# Mutations in a minibinder against a bacterial DUF4304 domain-containing protein

Target, a bacterial DUF4304 domain-containing protein: MNSLLEKIHAEYKVLYENGFKDAAFENNGSLFSSVNCINQKTGFIFNFTVEKGMLSISLSTEDILTDKSINKYDKYFDVFYLVKLLNPSINFNEITPSIYSSFIHDNFNKLLLLFDKKNICKTIKEVNEISKKYNKLRWK

Starting binder: MTDEEGEREAQELQRRLRAAQREPDPEEKRRQLAQIREEAIRLLRAVRKEGLRMIVLAMLVPVSRLEASVD

A model of the two together, with the target as the first chain:
Amino acid sequence: MNSLLEKIHAEYKVLYENGFKDAAFENNGSLFSSVNCINQKTGFIFNFTVEKGMLSISLSTEDILTDKSINKYDKYFDVFYLVKLLNPSINFNEITPSIYSSFIHDNFNKLLLLFDKKNICKTIKEVNEISKKYNKLRWK
Amino acid sequence: MTDEEGEREAQELQRRLRAAQREPDPEEKRRQLAQIREEAIRLLRAVRKEGLRMIVLAMLVPVSRLEASVD
């Protein structure tokens, strides 16, 4: 079994090419592992989590995480929803971890722009709308 | 704040986060997570060493995930 860190180094090189460094948080057993890739200059964070063998990736920033005016439920942004946001015609069932590395590579600058101070309120609103739509479809 | 003090506080915060993750009472879990968040932000303001800042900042991501999942 390849370690999560080795997978990230191999498949998400764009992060390291753009000043991100690894900052690991402790594992809670074989069913859960997590690694944070952080750019200290910009405060951008990519969180990689494997839970029961399933990779999820979430984005946030130091500004978002420390801003008390931002609702606690709006402090991280799952790449699953960001794929849908940037590719509105994609079906939710096509969004799987297999596409995350190419998505992040191809849209790296767009992803950073979503979290600029001028865009963050719009990004929160749009991601929440996508999340609500997805949850309705899941539960019919 | 000295680097040694910051490292000690970050380690303590990490330990508290692991305990909060295991807390079965949702109201107590929310309280512990809120305290951890406030202390992490305070520590971010006090710490100068970049590596230590990364560790503290990295803790805020699971804090946010856990806060969202408490119900």

All structures and outcomes here come from computational prediction, not from experimental measurement.

## M54A

Binder M54, in helix 3, rests against target K21, A23 and Q40. Put simply, M54A is predicted to make the binder stick more tightly, and it is carried forward. Alanine keeps only the Q40 contact, so a small side chain may let the helix settle more comfortably.

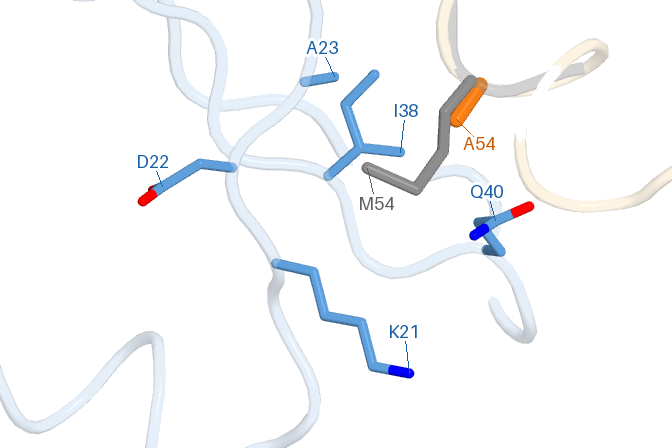
M54A near target K21, A23 and Q40, with the old side chain gray, the new one orange and target residues blue. Throughout, dashed lines are the polar contacts of just the one model drawn; some don't hold up in repeat predictions, and the text doesn't count them.

## A58S, R65K and A68K

Along binder helix 3, A58 touches target N36, R65 hydrogen-bonds to target N47 and S58, and A68 meets target Y73 and Y76. With A58S, R65K and A68K, the predicted result is a large improvement in binding, and all three are kept. The serine adds a backbone hydrogen bond to N36. Binder K65 bonds to target N47 and T49 and touches Y76, while binder K68 lies against both tyrosines. Lysine's hydrocarbon stem suits aromatic rings, though no mutation can be credited individually.

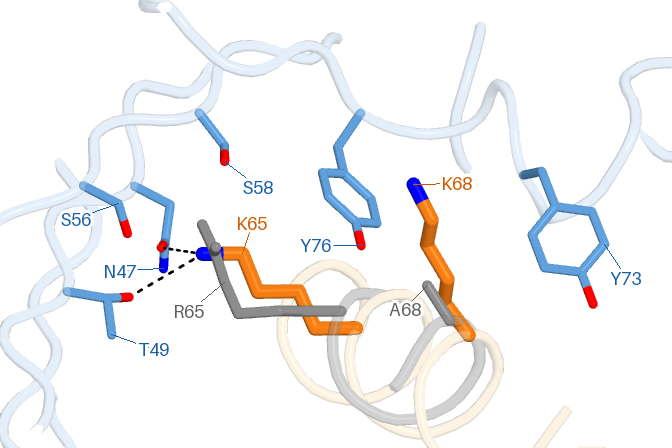
R65K and A68K near target N47, T49, Y73 and Y76.

## E50D, A54P, S58P and L60E

Binder E50 and A54 contact target Q40, binder S58 bonds to target N36, and binder L60 touches target L65. Predicted engagement after E50D, A54P, S58P and L60E falls far below that of the best design so far. No reliable binding arrangement emerges. Two prolines could disrupt helix 3, and glutamate is a poor partner for leucine.

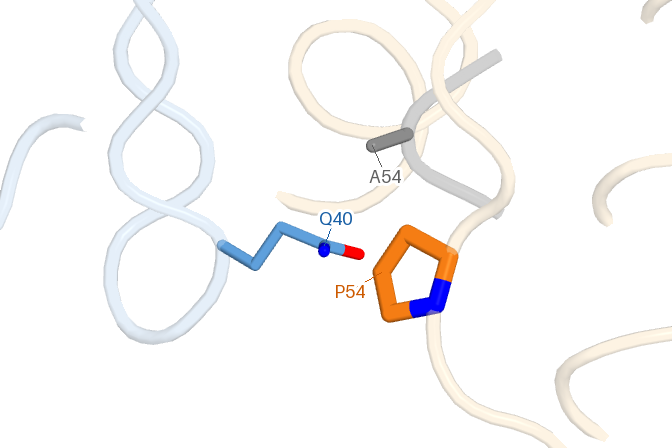
A54P near target Q40, overlaid on the earlier design's pose.

## R37E, S58N, L60I and K65M

Binder R37 hydrogen-bonds to the backbone of target L65, which binder L60 also touches. Binder S58 and K65 bond to target N36 and to N47 and T49, respectively. The R37E, S58N, L60I and K65M variant is expected to bind far worse. The binder shifts, E37 bonds to target Y76, and binder E50 loses target Q40. Methionine cannot reproduce lysine's hydrogen bonds, one of several possible causes.

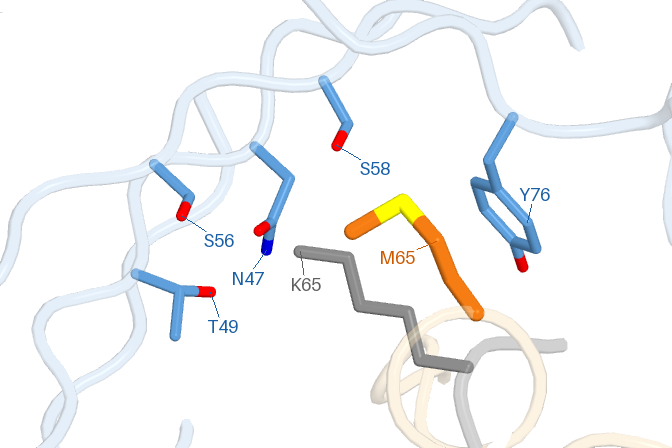
K65M near target N47, T49, S58 and Y76.

## L44F

Binder L44, in helix 2, lies against target E62. Should L44F be adopted, the target is predicted to be held much more weakly. Phenylalanine still touches E62, but binder R37, I41 and R53 lose their links to target L65, T66 and E62, respectively. The larger ring probably pushes these neighbors out of position.

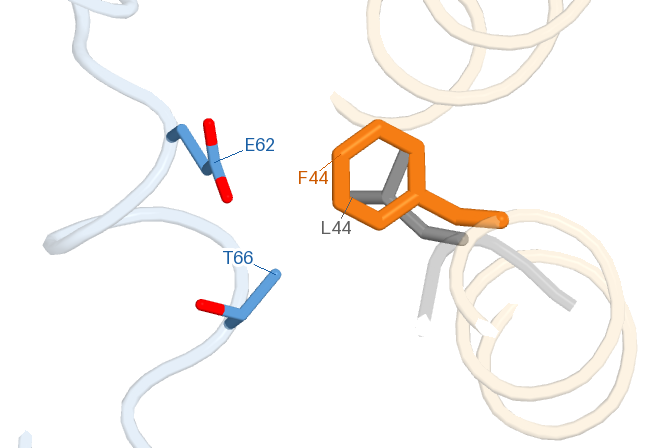
L44F near target E62 and T66.

## K68R

Binder K68 sits against target Y73 and Y76. In short, K68R makes the modelled binder stick more tightly, and this becomes the best design so far. Arginine retains both contacts and adds a hydrogen bond to the Y73 backbone, which plausibly accounts for the gain.

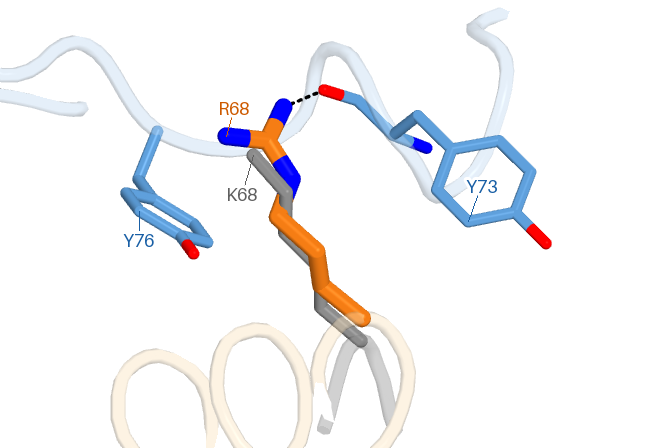
K68R near target Y73 and Y76.

## R30N, I41F, E67I and D71M

Binder R30 has no consistent partner, I41 touches target T66, and E67 grazes target K72. Binder D71 forms a salt bridge with K72 and a hydrogen bond to target Y73. Were the binder to take on R30N, I41F, E67I and D71M, a large loss of binding would be expected. The model cannot place this variant reliably. Crowding at T66 and removal of two acids near K72 are both possible causes.

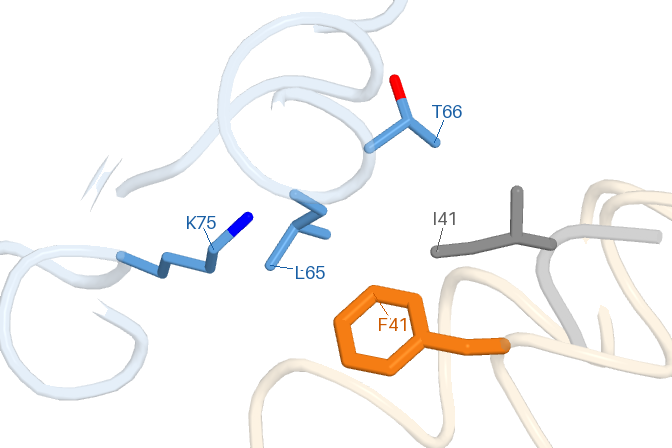
I41F near target L65, T66 and K75.

## L57K, V61N and K65M

Binder L57 and V61 flank target I45, with L57 also reaching target I38 and E62. Binder K65 bonds to target N47. With L57K, V61N and K65M, computed engagement is greatly reduced, and no dependable pose remains. Charged and polar groups likely suit the two target isoleucines poorly, and methionine gives up a hydrogen bond donor.

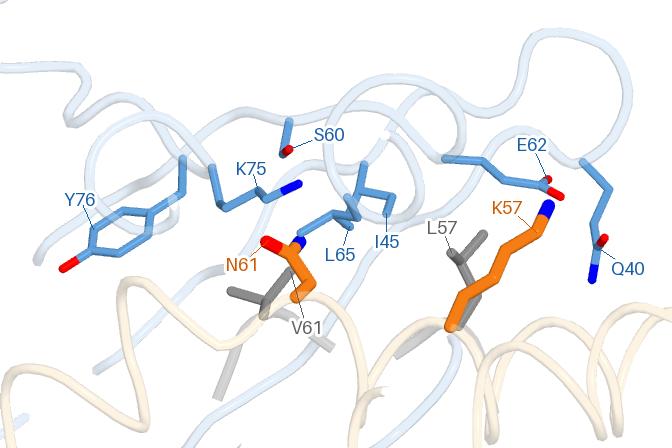
L57K and V61N near target I45, E62 and L65, overlaid on the earlier design's pose.

## E67Q

Binder E67 makes only marginal contact with target K72. The E67Q variant is predicted to bind worse and is set aside. Glutamine finds no steady partner, and neutralizing the acid may remove a loose attraction to the lysine.

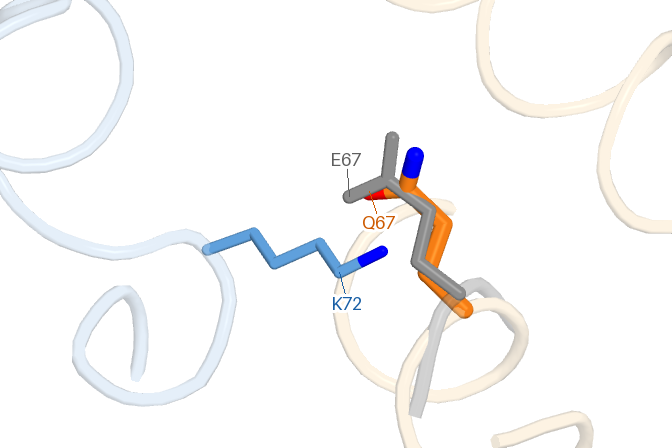
E67Q near target K72.

## Q11R, M59I, L60V and K65R

Binder Q11 and M59 have no regular target contacts, L60 touches target L65, and binder K65 meets target N47 and Y76. If Q11R, M59I, L60V and K65R are adopted, the predicted hold is far weaker. No convincing complex forms. The mutations at 60 and 65 are the likelier causes because they alter existing contacts.

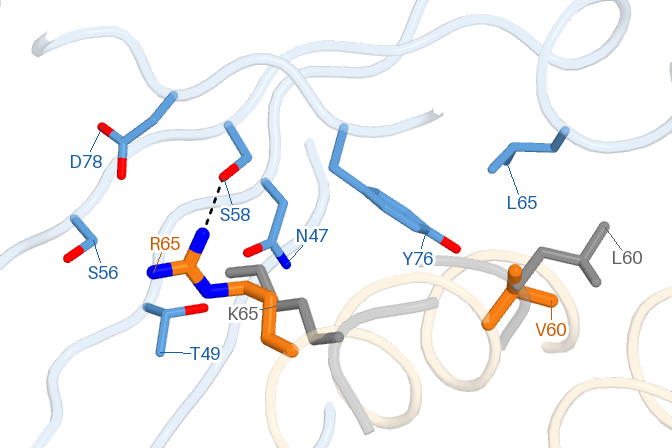
K65R and L60V near target N47, L65 and Y76.

## Q21D, V56I, E67Q and R68K

Binder Q21 brushes target N28, V56 has no steady partner, and E67 grazes target K72. Binder R68 bonds to target Y73 and touches Y76. Simply put, Q21D, V56I, E67Q and R68K are predicted to tighten binding, and all four are carried forward.

D21 skims the target loop from N27 to F32, and binder P62 and L66 now touch target F32. I56 stays unengaged, Q67 barely reaches the target, and binder K68 keeps Y73. E67Q alone was unfavorable and R68K reverses an earlier gain, so the benefit may come from the other two mutations or from the combination.

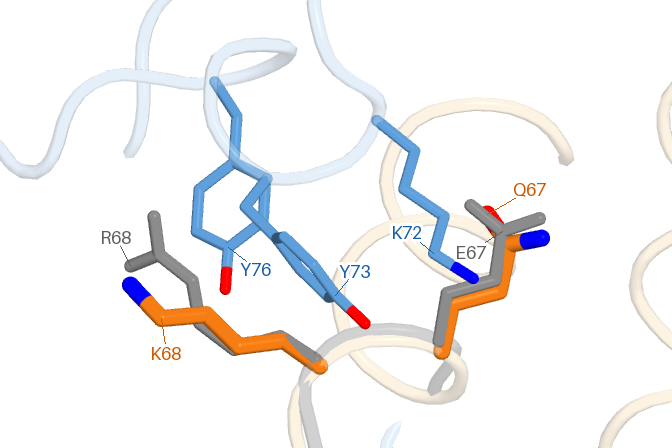
R68K and E67Q near target K72, Y73 and Y76.

## K68W

Binder K68 now rests on target Y73. Taking on K68W would bring a large predicted loss of binding. Tryptophan touches both Y73 and Y76, and binder E38 gains a salt bridge with the target's own K68, so the contacts do not explain the loss. The site may prefer a flexible, positively charged side chain.

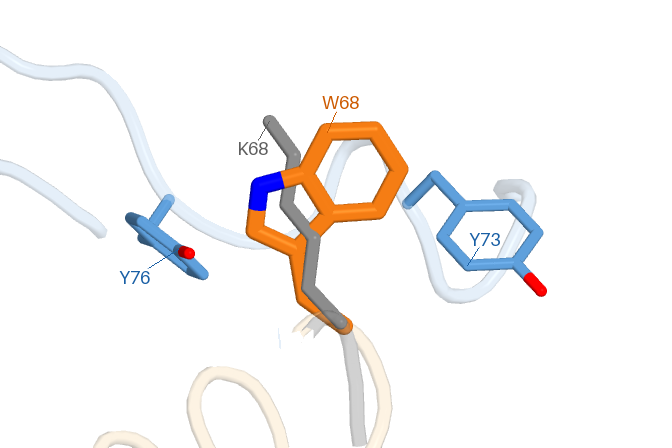
K68W near target Y73 and Y76.

## A54D and K65R

Binder A54 lightly touches target A23, I38 and Q40, while binder K65 bonds to target N47 and S58. A54D with K65R leaves modelled engagement far below that of the best design so far. Aspartate presses against all three neighbors and bonds to Q40, but binder E50 loses its backbone hydrogen bond there. Arginine keeps the bond to target S58 but not to N47. Either a charge beside I38 or the altered bonding could be responsible.

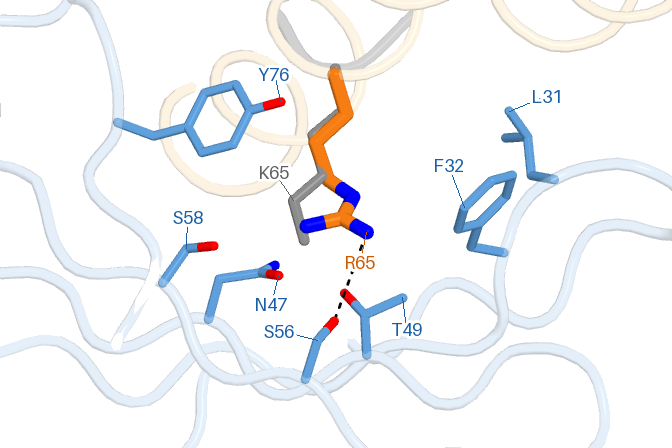
K65R near target N47, S58 and Y76.

## E50S

Binder E50 lies against target Q40 and forms a backbone hydrogen bond with it. The E50S variant binds far worse in the prediction, with no trustworthy pose. Serine still has the backbone groups, which suggests that glutamate's length or its charge near target K21 matters.

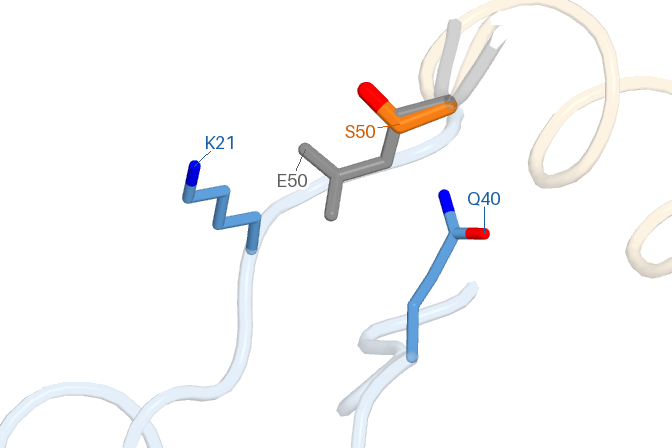
E50S near target K21 and Q40, overlaid on the earlier design's pose.

## L60V

Binder L60 makes a hydrophobic contact with target L65. Should L60V be adopted, the expected hold is much weaker. No reliable pose is found, perhaps because valine has less reach and favors helices less. This mutation could by itself explain the loss in the earlier variant containing it.

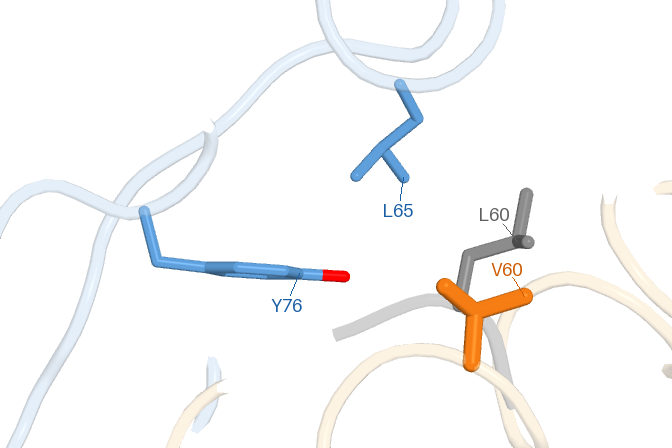
L60V near target L65 and Y76.

## L52I and P62K

Binder L52 has no lasting target contact, and P62 touches target F32. L52I and P62K together make the binder stick more tightly in the model, and both are kept. I52 remains unengaged, while K62 forms a salt bridge with target E26 and binder V61 regains target I45. The charge pair and removal of a proline from helix 3 are plausible reasons, although P62K is not tested alone.

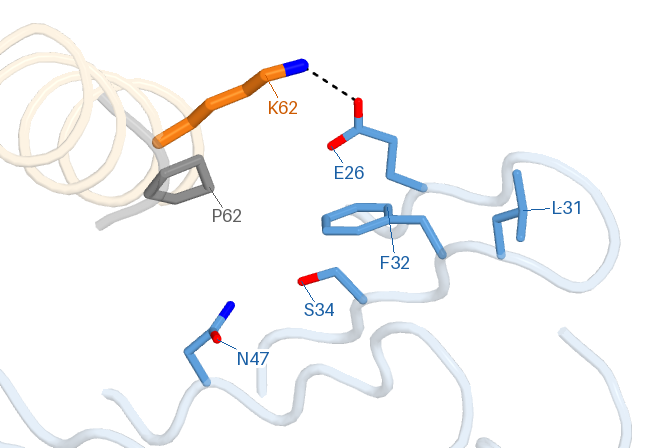
P62K near target E26 and F32.

## I41H

Binder I41, in helix 2, sits against target T66. With I41H, the computed result is a large loss of binding, and the pose becomes uncertain. A polar ring probably fits the threonine's methyl group less well than a branched aliphatic side chain does.

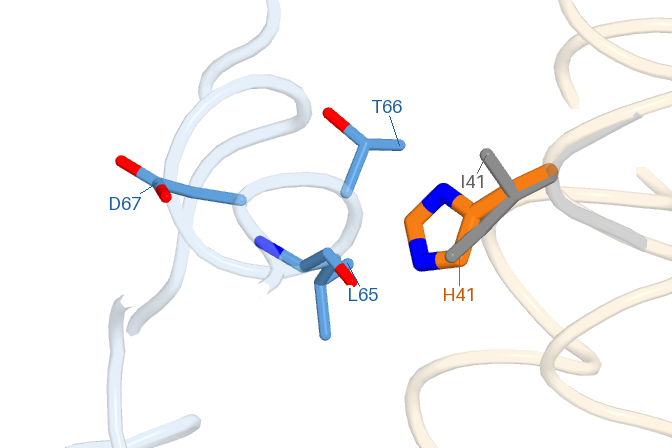
I41H near target L65, T66 and D67, overlaid on the earlier design's pose.

## I41Y, V61Y and S64V

Binder I41 touches target T66, V61 meets target I45 and N47, and S64 lies against target K75 and Y76. Predicted engagement drops sharply with I41Y, V61Y and S64V, leaving no credible pose. The tyrosines may crowd sites that accommodate smaller residues, consistent with the other ring substitutions at 41.

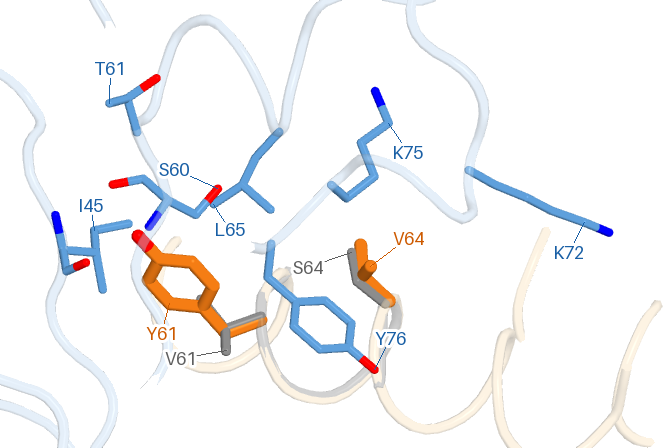
V61Y and S64V near target I45, K75 and Y76, overlaid on the earlier design's pose.

## L44E, E50F, R53Y and S64A

Binder L44 touches target E62, with which binder R53 forms a salt bridge. Binder E50 pairs with target K21 and contacts Q40, and S64 meets target K75 and Y76. The L44E, E50F, R53Y and S64A variant is expected to bind far worse. It has no dependable pose, plausibly because it removes two salt bridges and puts an acid beside E62.

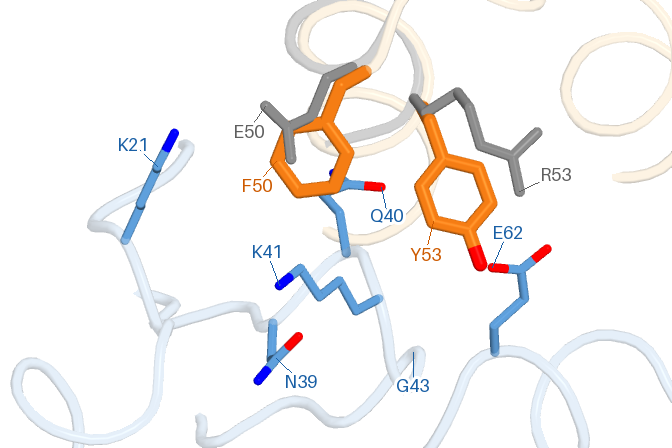
E50F and R53Y near target K21, Q40 and E62, overlaid on the earlier design's pose.

## What the target wants from a binder

The best design overall is the L52I and P62K variant, which also carries Q21D, M54A, V56I, A58S, R65K, E67Q and A68K. It has a confidently modelled interface and is predicted to bind far better than the starting binder.

Final binder: MTDEEGEREAQELQRRLRAADREPDPEEKRRQLAQIREEAIRLLRAVRKEGIRAIILSMLVKVSKLQKSVD

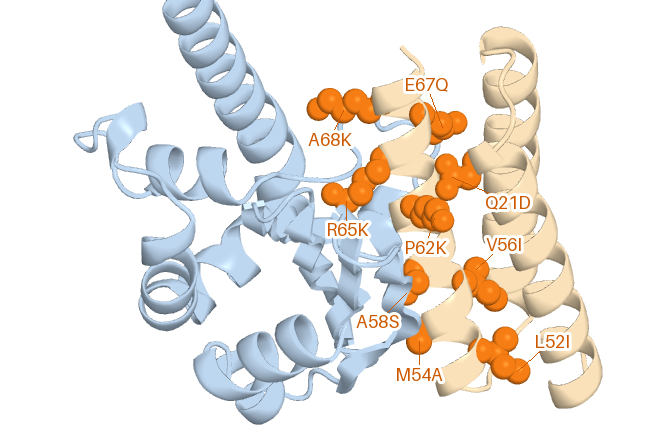
The final complex, with the target pale blue, the binder pale orange and side chains that differ from the start as orange spheres.

The predictions favor an interface carried by binder helix 3, with an aliphatic center: L57 and V61 against target I38 and I45, and L60 against target L65. Helix 2 supports it with I41 on target T66, L44 on target E62, and R37 bonded to the target L65 backbone.

Around this center, the favored designs pair binder E50, R53 and K62 with target K21, E26 and E62 by opposite charge: E50 with K21, R53 with E62, and K62 with E26. They keep position 54 small and uncharged, with serine at 58 to bond to target N36. Lysine at 65 reaches target N47 and S58, while lysine or arginine at 68, together with binder D71, engages the target tyrosines around Y73.

Single mutations argue against rings at binder positions 41, 44 and 68, and against shortening E50 or L60. Less directly, the combined variants disfavor prolines in helix 3 and charged or polar residues in the aliphatic center.